User: How can a small helical binder grip a protein surface that mixes oily side chains with polar groups, whose hydrogen bonds to water are costly to give up? The target is the type IV secretion protein Rhs from Citrobacter, possibly just one domain of it.

Target: MTYYPNSIDWKPIQEGGLRRLRLGEINLANSLFGFSILYHQVWVHLESYLPFDSQNPGQAMTPNGEMWFRKIKYEDDFSMPTKQQTPNAQHLFLHEMMHVWQHQYGMWVRTRGAFSWAADYTYSVPGV

Starting minibinder: MSISLYEIIKRFSKLFGLSEDEVLELFFEFMEIRKNKGELNKNYSPDEMAKLLKEFIEEKLKQ

Modelled complex:
Amino acid sequence: MTYYPNSIDWKPIQEGGLRRLRLGEINLANSLFGFSILYHQVWVHLESYLPFDSQNPGQAMTPNGEMWFRKIKYEDDFSMPTKQQTPNAQHLFLHEMMHVWQHQYGMWVRTRGAFSWAADYTYSVPGV
Amino acid sequence: MSISLYEIIKRFSKLFGLSEDEVLELFFEFMEIRKNKGELNKNYSPDEMAKLLKEFIEEKLKQ
């Protein structure tokens, strides 16, 4: 499978499925995070991250730089929500993308080994 | 800003005769090159990035 079969494809996924970011979602995140995120590395899961479906239905989780939503908060495109009010869905998505950004930047810092200021990055990110 | 990434993808698709998927793939390749150069923290506007992406695609197609 090549890298982004569904980034522009607006077809929904089913529960238990996963997808890459939609173009609208990348565009939304780009307005805040700019080009500091490798958007093609991000997965969005429509399922519980915790065992036995124990993730709280209203809880989003972003461990290890991939986002996990339960059905009630999941949107097929968070930039154009159909279930939630637009500001709420977009804020939820951007909050989870902040965790993606922290994960990717943390990996970059550990790989380089040099930059302790990365530990303060979420506190000092401009425009959030 | 004046131009969205969504609009950039559509415009470059038409400009270069590539599908939107192909332009998006080139954008991701461009971003990987920026990561490898340590430029992820450099803050460009969407317009500035569009110009850089255009130059990248032009150079890529020349090869």
């Amino acid at each position: 499978m090549t890298y982004y079969p569904n980034s522009i494809d607006w077809k929904p996924i089913q529960e238990g499925g996963l997808r890459r970011l939609r173009l609208g979602e990348i565009n939304l995140a780009n307005s805040l995070f700019g080009f500091s995120i490798l958007y093609h590395q991000v997965w969005v899961h429509l399922e519980s991250y915790l065992p036995f479906d124990s993730q709280n239905p209203g809880q989003a989780m972003t461990p290890n730089g991939e986002m996990w939503f339960r059905k009630i908060k999941y949107e097929d495109d968070f930039s154009m929500p159909t279930k939630q009010q637009t500001p709420n869905a977009q804020h939820l998505f951007l909050h989870e993308m902040m965790h993606v950004w922290q994960h990717q930047y943390g990996m970059w810092v550990r790989t380089r080994g040099a930059f302790s200021w990365a530990a303060d990055y979420t506190y000092s990110v401009p425009g959030v | 800003m004046s131009i969205s990434l969504y609009e950039i993808i559509k415009r470059f698709s038409k400009l270069f005769g590539l599908s939107e998927d192909e332009v998006l793939e080139l954008f991701f390749e461009f971003m990987e090159i920026r990561k490898n150069k340590g430029e992820l923290n450099k803050n460009y506007s969407p317009d500035e990035m569009a110009k850089l992406l255009k130059e990248f695609i032009e150079e890529k197609l020349k090869q």

Advisor: In general, it must fit the oily parts closely and offer partners to any polar groups it covers. The structures and binding effects discussed here are predictions, not measurements. Each mutant is compared with the parent, the best design so far. The starting design has no reliable placement on the target.

User: Might the F27→L + M49→Q mutant be expected to bind more poorly?

Advisor: Yes, poorer binding is expected. These mutations shrink an aromatic side chain in the binder's helix 2 and put a polar one in helix 3. Neither design docks convincingly, so contacts cannot explain the decline. The parent stays, as it does whenever a mutant fails to improve on it.

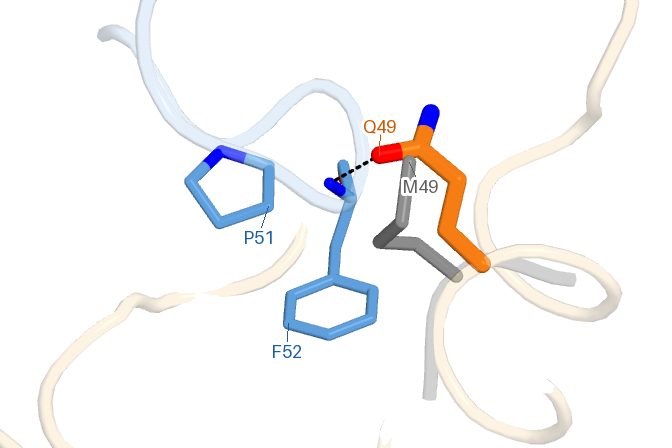
M49→Q near target P51 and F52, with the old binder overlaid on the new pose, the old side chain gray, the new one orange and target residues blue. The close-ups each come from a single predicted structure, whose polar contacts are dashed; only those that persist from model to model count as bonds in the text.

User: Does binding survive L40→F intact?

Advisor: Yes, predicted binding is about the same. The mutant has a defined pose, with this loop phenylalanine against target F35, S36, I37, L38 and W108, but those contacts bring no clear advantage. L40 stays.

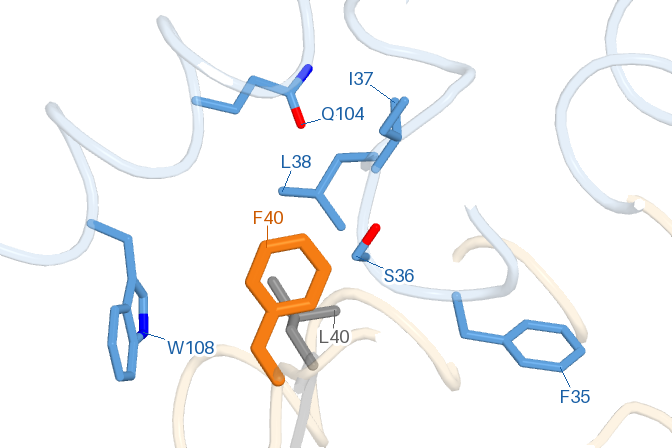
L40→F beside target F35, S36, I37, L38 and W108.

User: Can you tell me whether S4→T + Y6→A damages the interface?

Advisor: No, it is predicted to benefit binding. Where the parent's placement is uncertain, A6 in helix 1 now rests on target N27 and makes a backbone hydrogen bond to it, while T4 in the preceding loop just grazes N27. Removing the bulky tyrosine may let the helix approach, though neither mutation is tested alone. Both carry forward.

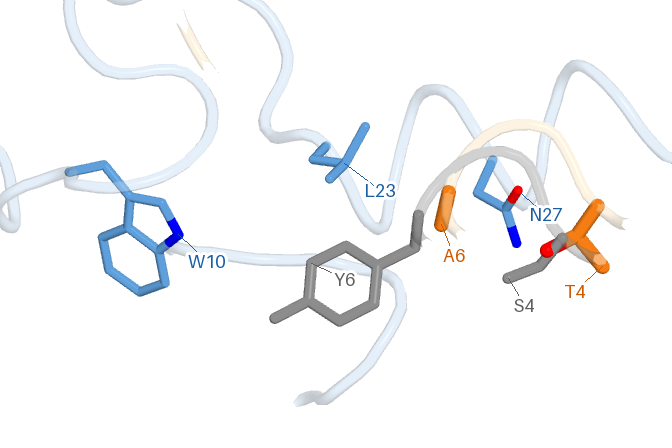
S4→T + Y6→A with target W10, L23 and N27.

User: True or false: K42→P would cost the binder some binding.

Advisor: True, the predicted loss is large. This loop lysine has no consistent target contact, yet with proline the binder has no dependable pose. Proline restricts the backbone, which might upset the loop in this parent.

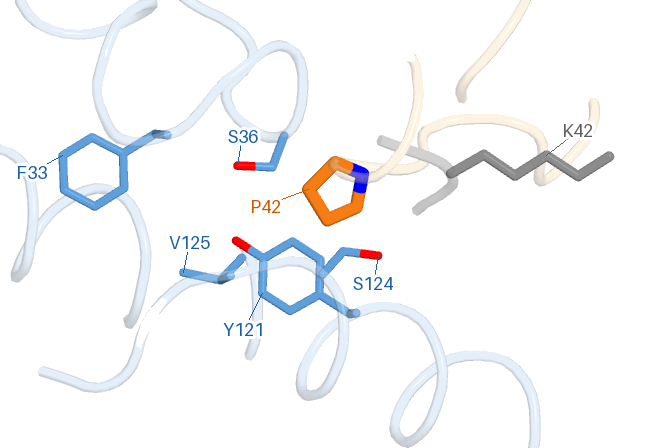
K42→P overlaid on the earlier pose, near target F33, S36 and Y121.

User: Might L5→F be expected to weaken binding?

Advisor: No, it is predicted to bind better. L5 in helix 1 offers only a backbone hydrogen bond to target N27. Phenylalanine keeps that bond and nestles against target L23, I26, N27, N30 and F35, suggesting that the ring covers a partly hydrophobic patch that leucine misses. This mutant becomes the parent.

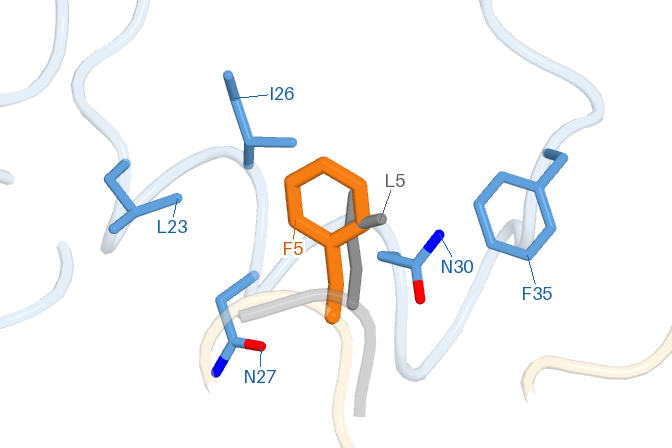
L5→F among target L23, I26, N27, N30 and F35.

User: Does binding survive F27→I intact?

Advisor: No, modelled binding weakens sharply. The binder's F27 lies against target F35, and isoleucine leaves the docking uncertain. The aromatic pairing may matter, which fits the earlier decline of the mutant containing F27→L.

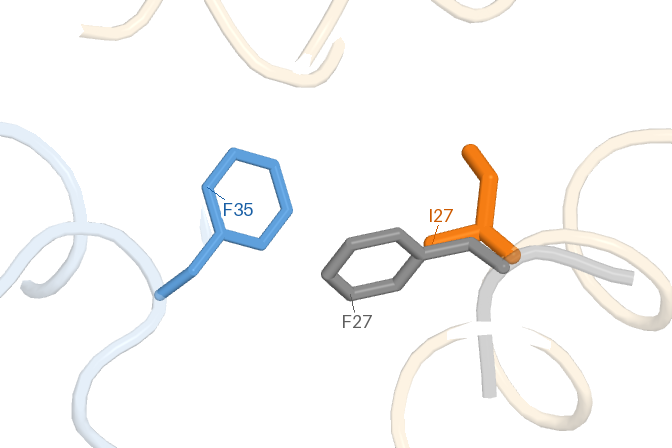
F27→I next to target F35.

User: Would D21→M + F28→E damage the interface?

Advisor: Yes, predicted binding suffers greatly. In helix 2, D21 hydrogen-bonds to the backbone of target I8 and D9, while F28 covers target I26 and H40. In the mutant's shifted pose, methionine meets target R20, glutamate hydrogen-bonds to target Y39 and H40, and binder F5 loses its bond to target N27. The new contacts apparently fail to compensate, but neither mutation can be blamed alone.

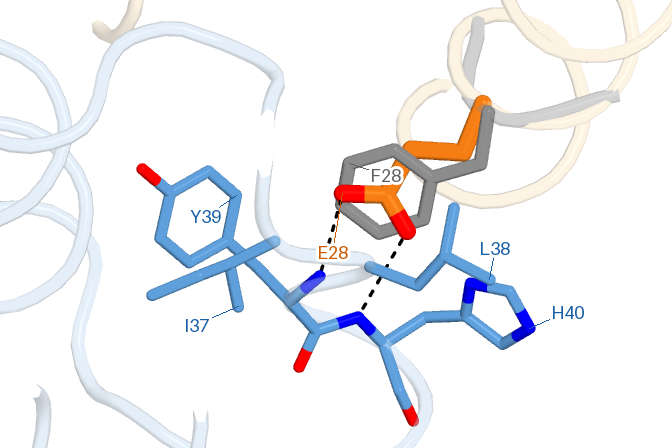
F28→E with target I37, L38, Y39 and H40, the old binder overlaid on the new pose.

User: True or false: E32→L would sacrifice some binding.

Advisor: True, much of the computed binding is lost. E32 in helix 2 hydrogen-bonds to target H40. Leucine's side chain cannot, which may be why the mutant finds no reliable pose.

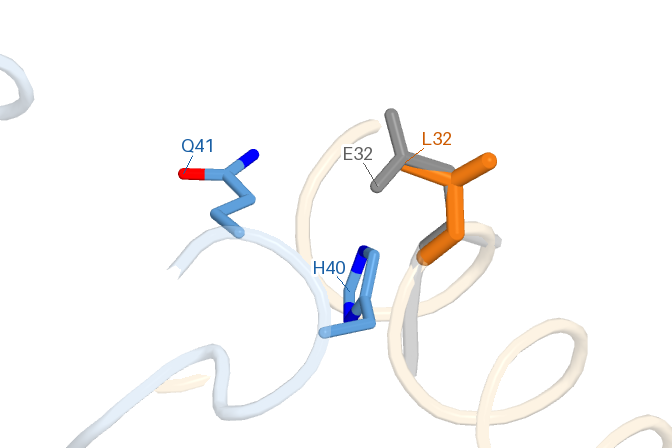
E32→L overlaid on the earlier pose, beside target H40 and Q41.

User: Should I expect poorer binding from M31→L?

Advisor: Yes, far poorer binding is expected. M31 in helix 2 touches target F35 and L38, whereas the mutant cannot be placed with confidence. Both side chains are hydrophobic, so methionine's slender, flexible shape may be what fits.

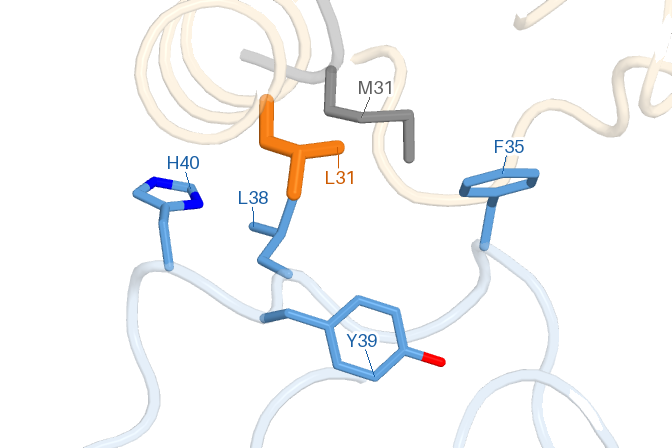
M31→L near target F35, L38, Y39 and H40.

User: Does binding come through N41→H intact?

Advisor: Yes, it is predicted to be about the same. This binder loop position trades contact with target W117 for target W108, perhaps an even exchange of tryptophan surfaces. The parent keeps N41.

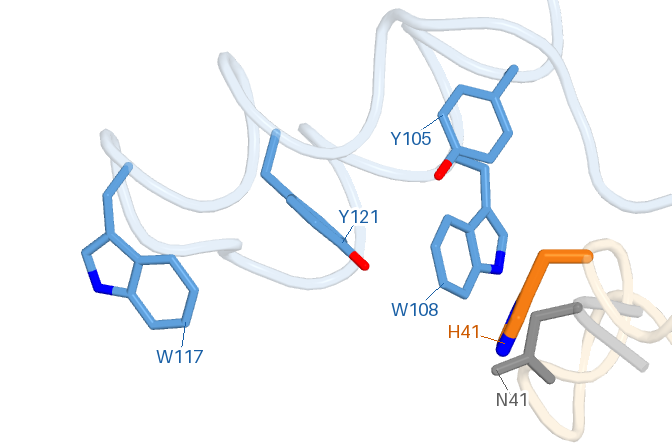
N41→H with target Y105, W108, W117 and Y121.

User: Could you tell me whether D21→K harms the interface?

Advisor: Yes, binding is predicted to suffer badly. Lysine still hydrogen-bonds to the backbone of target I8 but drops aspartate's bond to D9. The pose moves, and binder M31 leaves target F35. Aspartate's short side chain can accept hydrogen bonds from backbone amides, a role that probably suits neither lysine nor the earlier methionine.

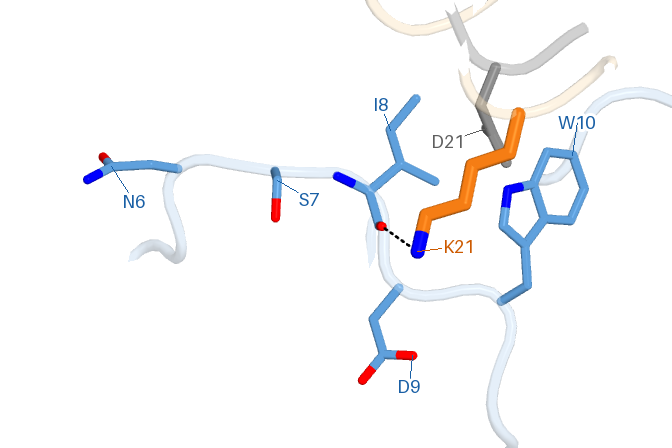
D21→K alongside target N6, S7, I8, D9 and W10.

User: True or false: F5→W would cost some binding.

Advisor: True, and the modelled loss is large. F5's contacts around target L23, N27 and F35 give way to an uncertain pose. Although phenylalanine improves on leucine, tryptophan's double ring may be too large for the space.

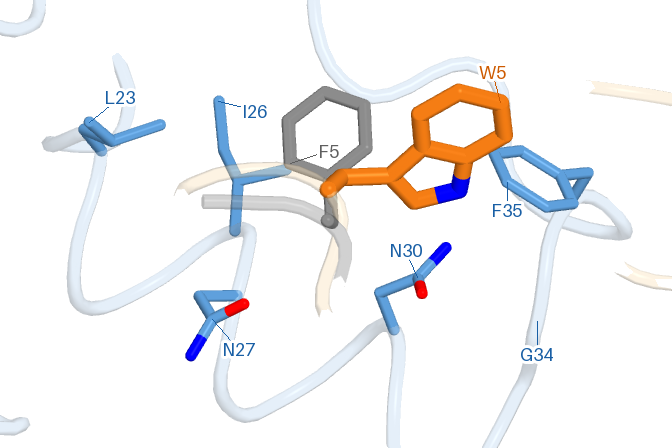
F5→W overlaid on the earlier pose, among target L23, I26, N27, N30 and F35.

User: Might the Y44→M mutant bind more poorly?

Advisor: No, it is expected to bind far better. The loop tyrosine only brushes target F35, whereas methionine settles against it, perhaps because a flexible chain fits the ring more easily. The pose also shifts: binder I9 and E20 gain target L23, D21 moves its packing from target I8 to W10, and M31 leaves target F35 and L38. The benefit may therefore be spread across the interface. This is the new parent.

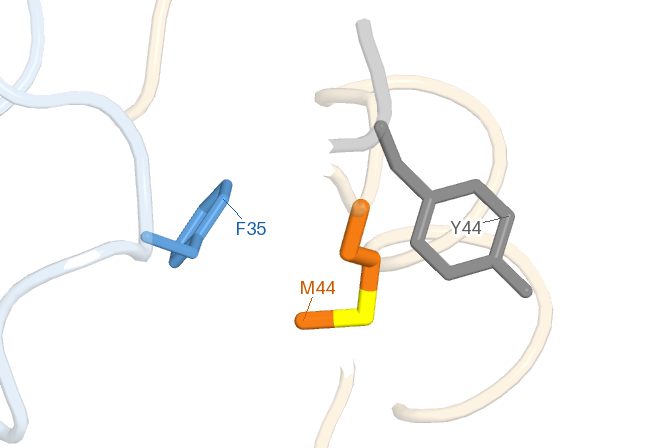
Y44→M beside target F35.

User: Does binding survive K42→P in this parent?

Advisor: Yes, predicted binding is essentially intact. Lysine and proline both touch target S36. The same mutation is very costly in an earlier parent, so tolerance for a stiffer loop seems to depend on the surrounding sequence and pose. With no gain, K42 stays.

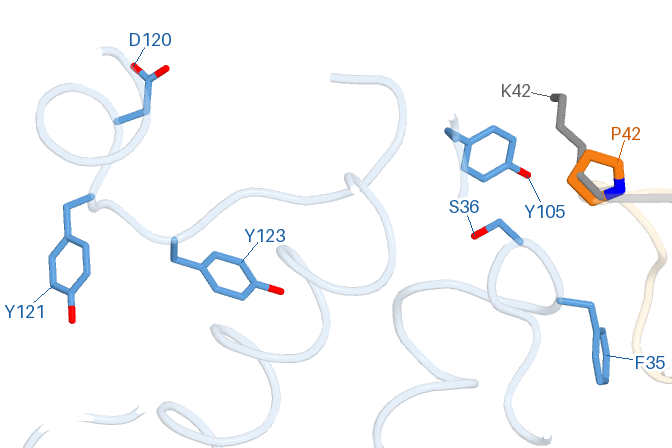
K42→P near target F35, S36, Y105, D120, Y121 and Y123.

User: Can you say whether F5→I + A6→S damages the interface?

Advisor: Yes, computed binding falls steeply. Both backbone hydrogen bonds to target N27 persist, but isoleucine loses the ring's packing against target L23, I26 and N27. Serine touches target L23, while binder I9 and E20 lose it as the pose shifts. Reduced coverage at position 5 is a plausible cause, though serine's share cannot be separated.

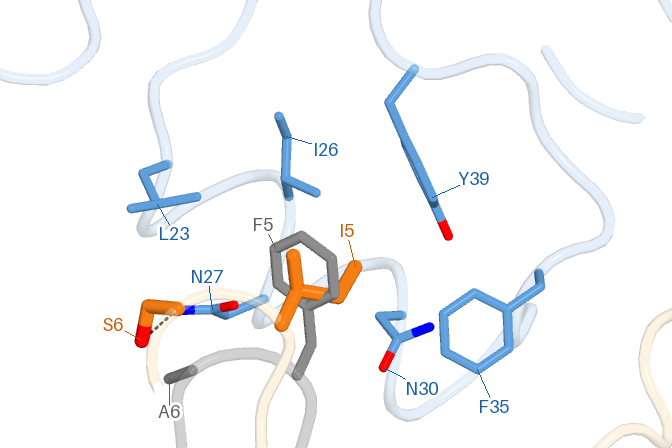
F5→I + A6→S with target L23, I26, N27, N30 and F35.

User: True or false: E20→Y would reduce binding.

Advisor: True, a large loss is predicted. This helix 2 position keeps contact with target L23 and adds target Y4. However, binder D21 and L24 lose target W10, with D21 meeting target N6 and S7 instead, and binder M31 loses target H40. Accommodating the ring may disturb more useful contacts than it creates.

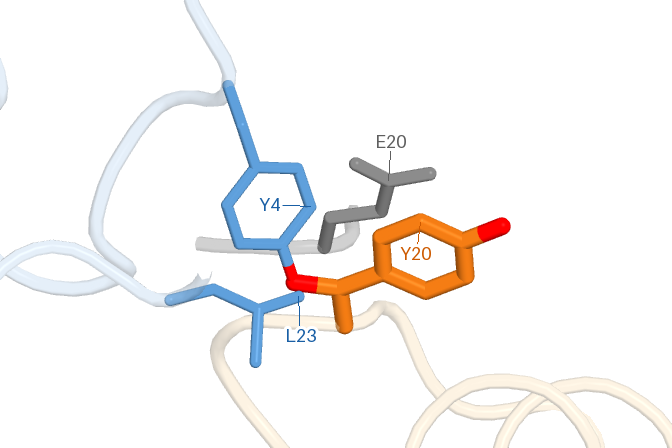
E20→Y with target Y4 and L23.

User: Might M31→Q be expected to bind less well?

Advisor: Yes, much weaker binding is expected. In this parent, M31 rests on target H40. Glutamine keeps that contact and adds hydrogen bonds to H40 and the target backbone at Y39 and H40, but binder M44 loses target F35. The bonds may not repay the cost of taking an amide out of water. Together with the leucine result, this suggests a need for both flexibility and hydrophobicity.

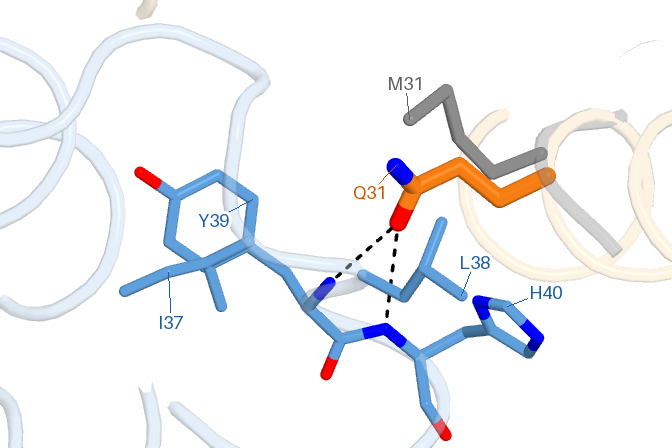
M31→Q beside target I37, L38, Y39 and H40.

User: Does binding survive N41→W intact?

Advisor: No, it is predicted to weaken greatly. N41 has no lasting target contact in this parent, while tryptophan reaches target S36, W101, Q104, Y105 and W108. The binder shifts, and its E20, L24 and E25 lose target L23, W10 and I8, respectively. Unlike the smaller histidine tolerated earlier, tryptophan may gain its patch at the expense of helix 2.

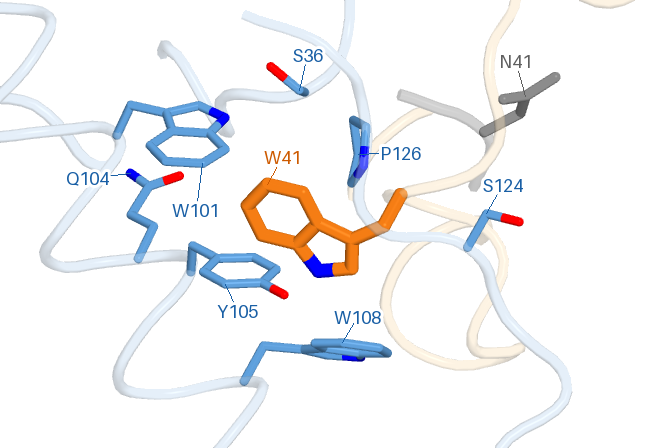
N41→W among target S36, W101, Q104, Y105 and W108, the old binder overlaid on the new pose.

User: Would you be able to tell me whether F28→Y damages the interface?

Advisor: Yes, predicted binding suffers. Tyrosine retains phenylalanine's contacts with target I8, I26 and H40 but loses R20. Its hydroxyl may fit poorly in this partly oily site, consistent with the decline of the mutant containing F28→E. The parent stays.

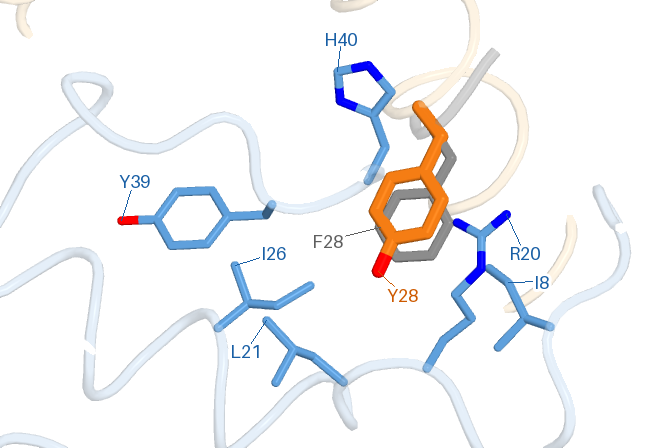
F28→Y near target I8, R20, I26 and H40.

User: Which design is best overall, and what does this target want from a binder?

Advisor: The best carries S4→T + L5→F + Y6→A + Y44→M. It has a confidently modelled interface and is predicted to bind far better than the start.

Final design: MSITFAEIIKRFSKLFGLSEDEVLELFFEFMEIRKNKGELNKNMSPDEMAKLLKEFIEEKLKQ

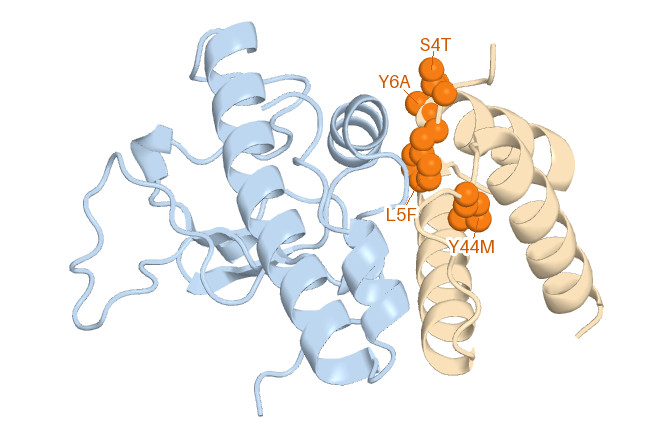
The final complex, with the target pale blue, the binder pale orange and side chains that differ from the start as orange spheres.

The predictions favor closely fitted hydrophobic side chains around target F35, supplied by binder F5, F27, M44 and M49. Phenylalanine is preferred at 5 and 27, and methionine over tyrosine at 44. Binder positions 5 and 6 make backbone hydrogen bonds to target N27, with a small alanine at 6 favored in combination with T4.

Along helix 2, they favor phenylalanine at 28 against target I8, R20, I26 and H40, flexible methionine at 31 against target H40, and glutamate at 32 to hydrogen-bond with that histidine. They also favor keeping binder E20 and D21, which lie against target L23 and W10.

They disfavor tryptophan at binder positions 5 and 41, tyrosine at 20 and 28, charge reversal at 21, glutamine at 31, and the branched aliphatic replacements tried at 27, 31 and 32. Proline at 42 is neutral at best. Extra contacts alone are a poor guide here, because predicted binding often falls when a side chain gains partners while the rest of the interface loses them.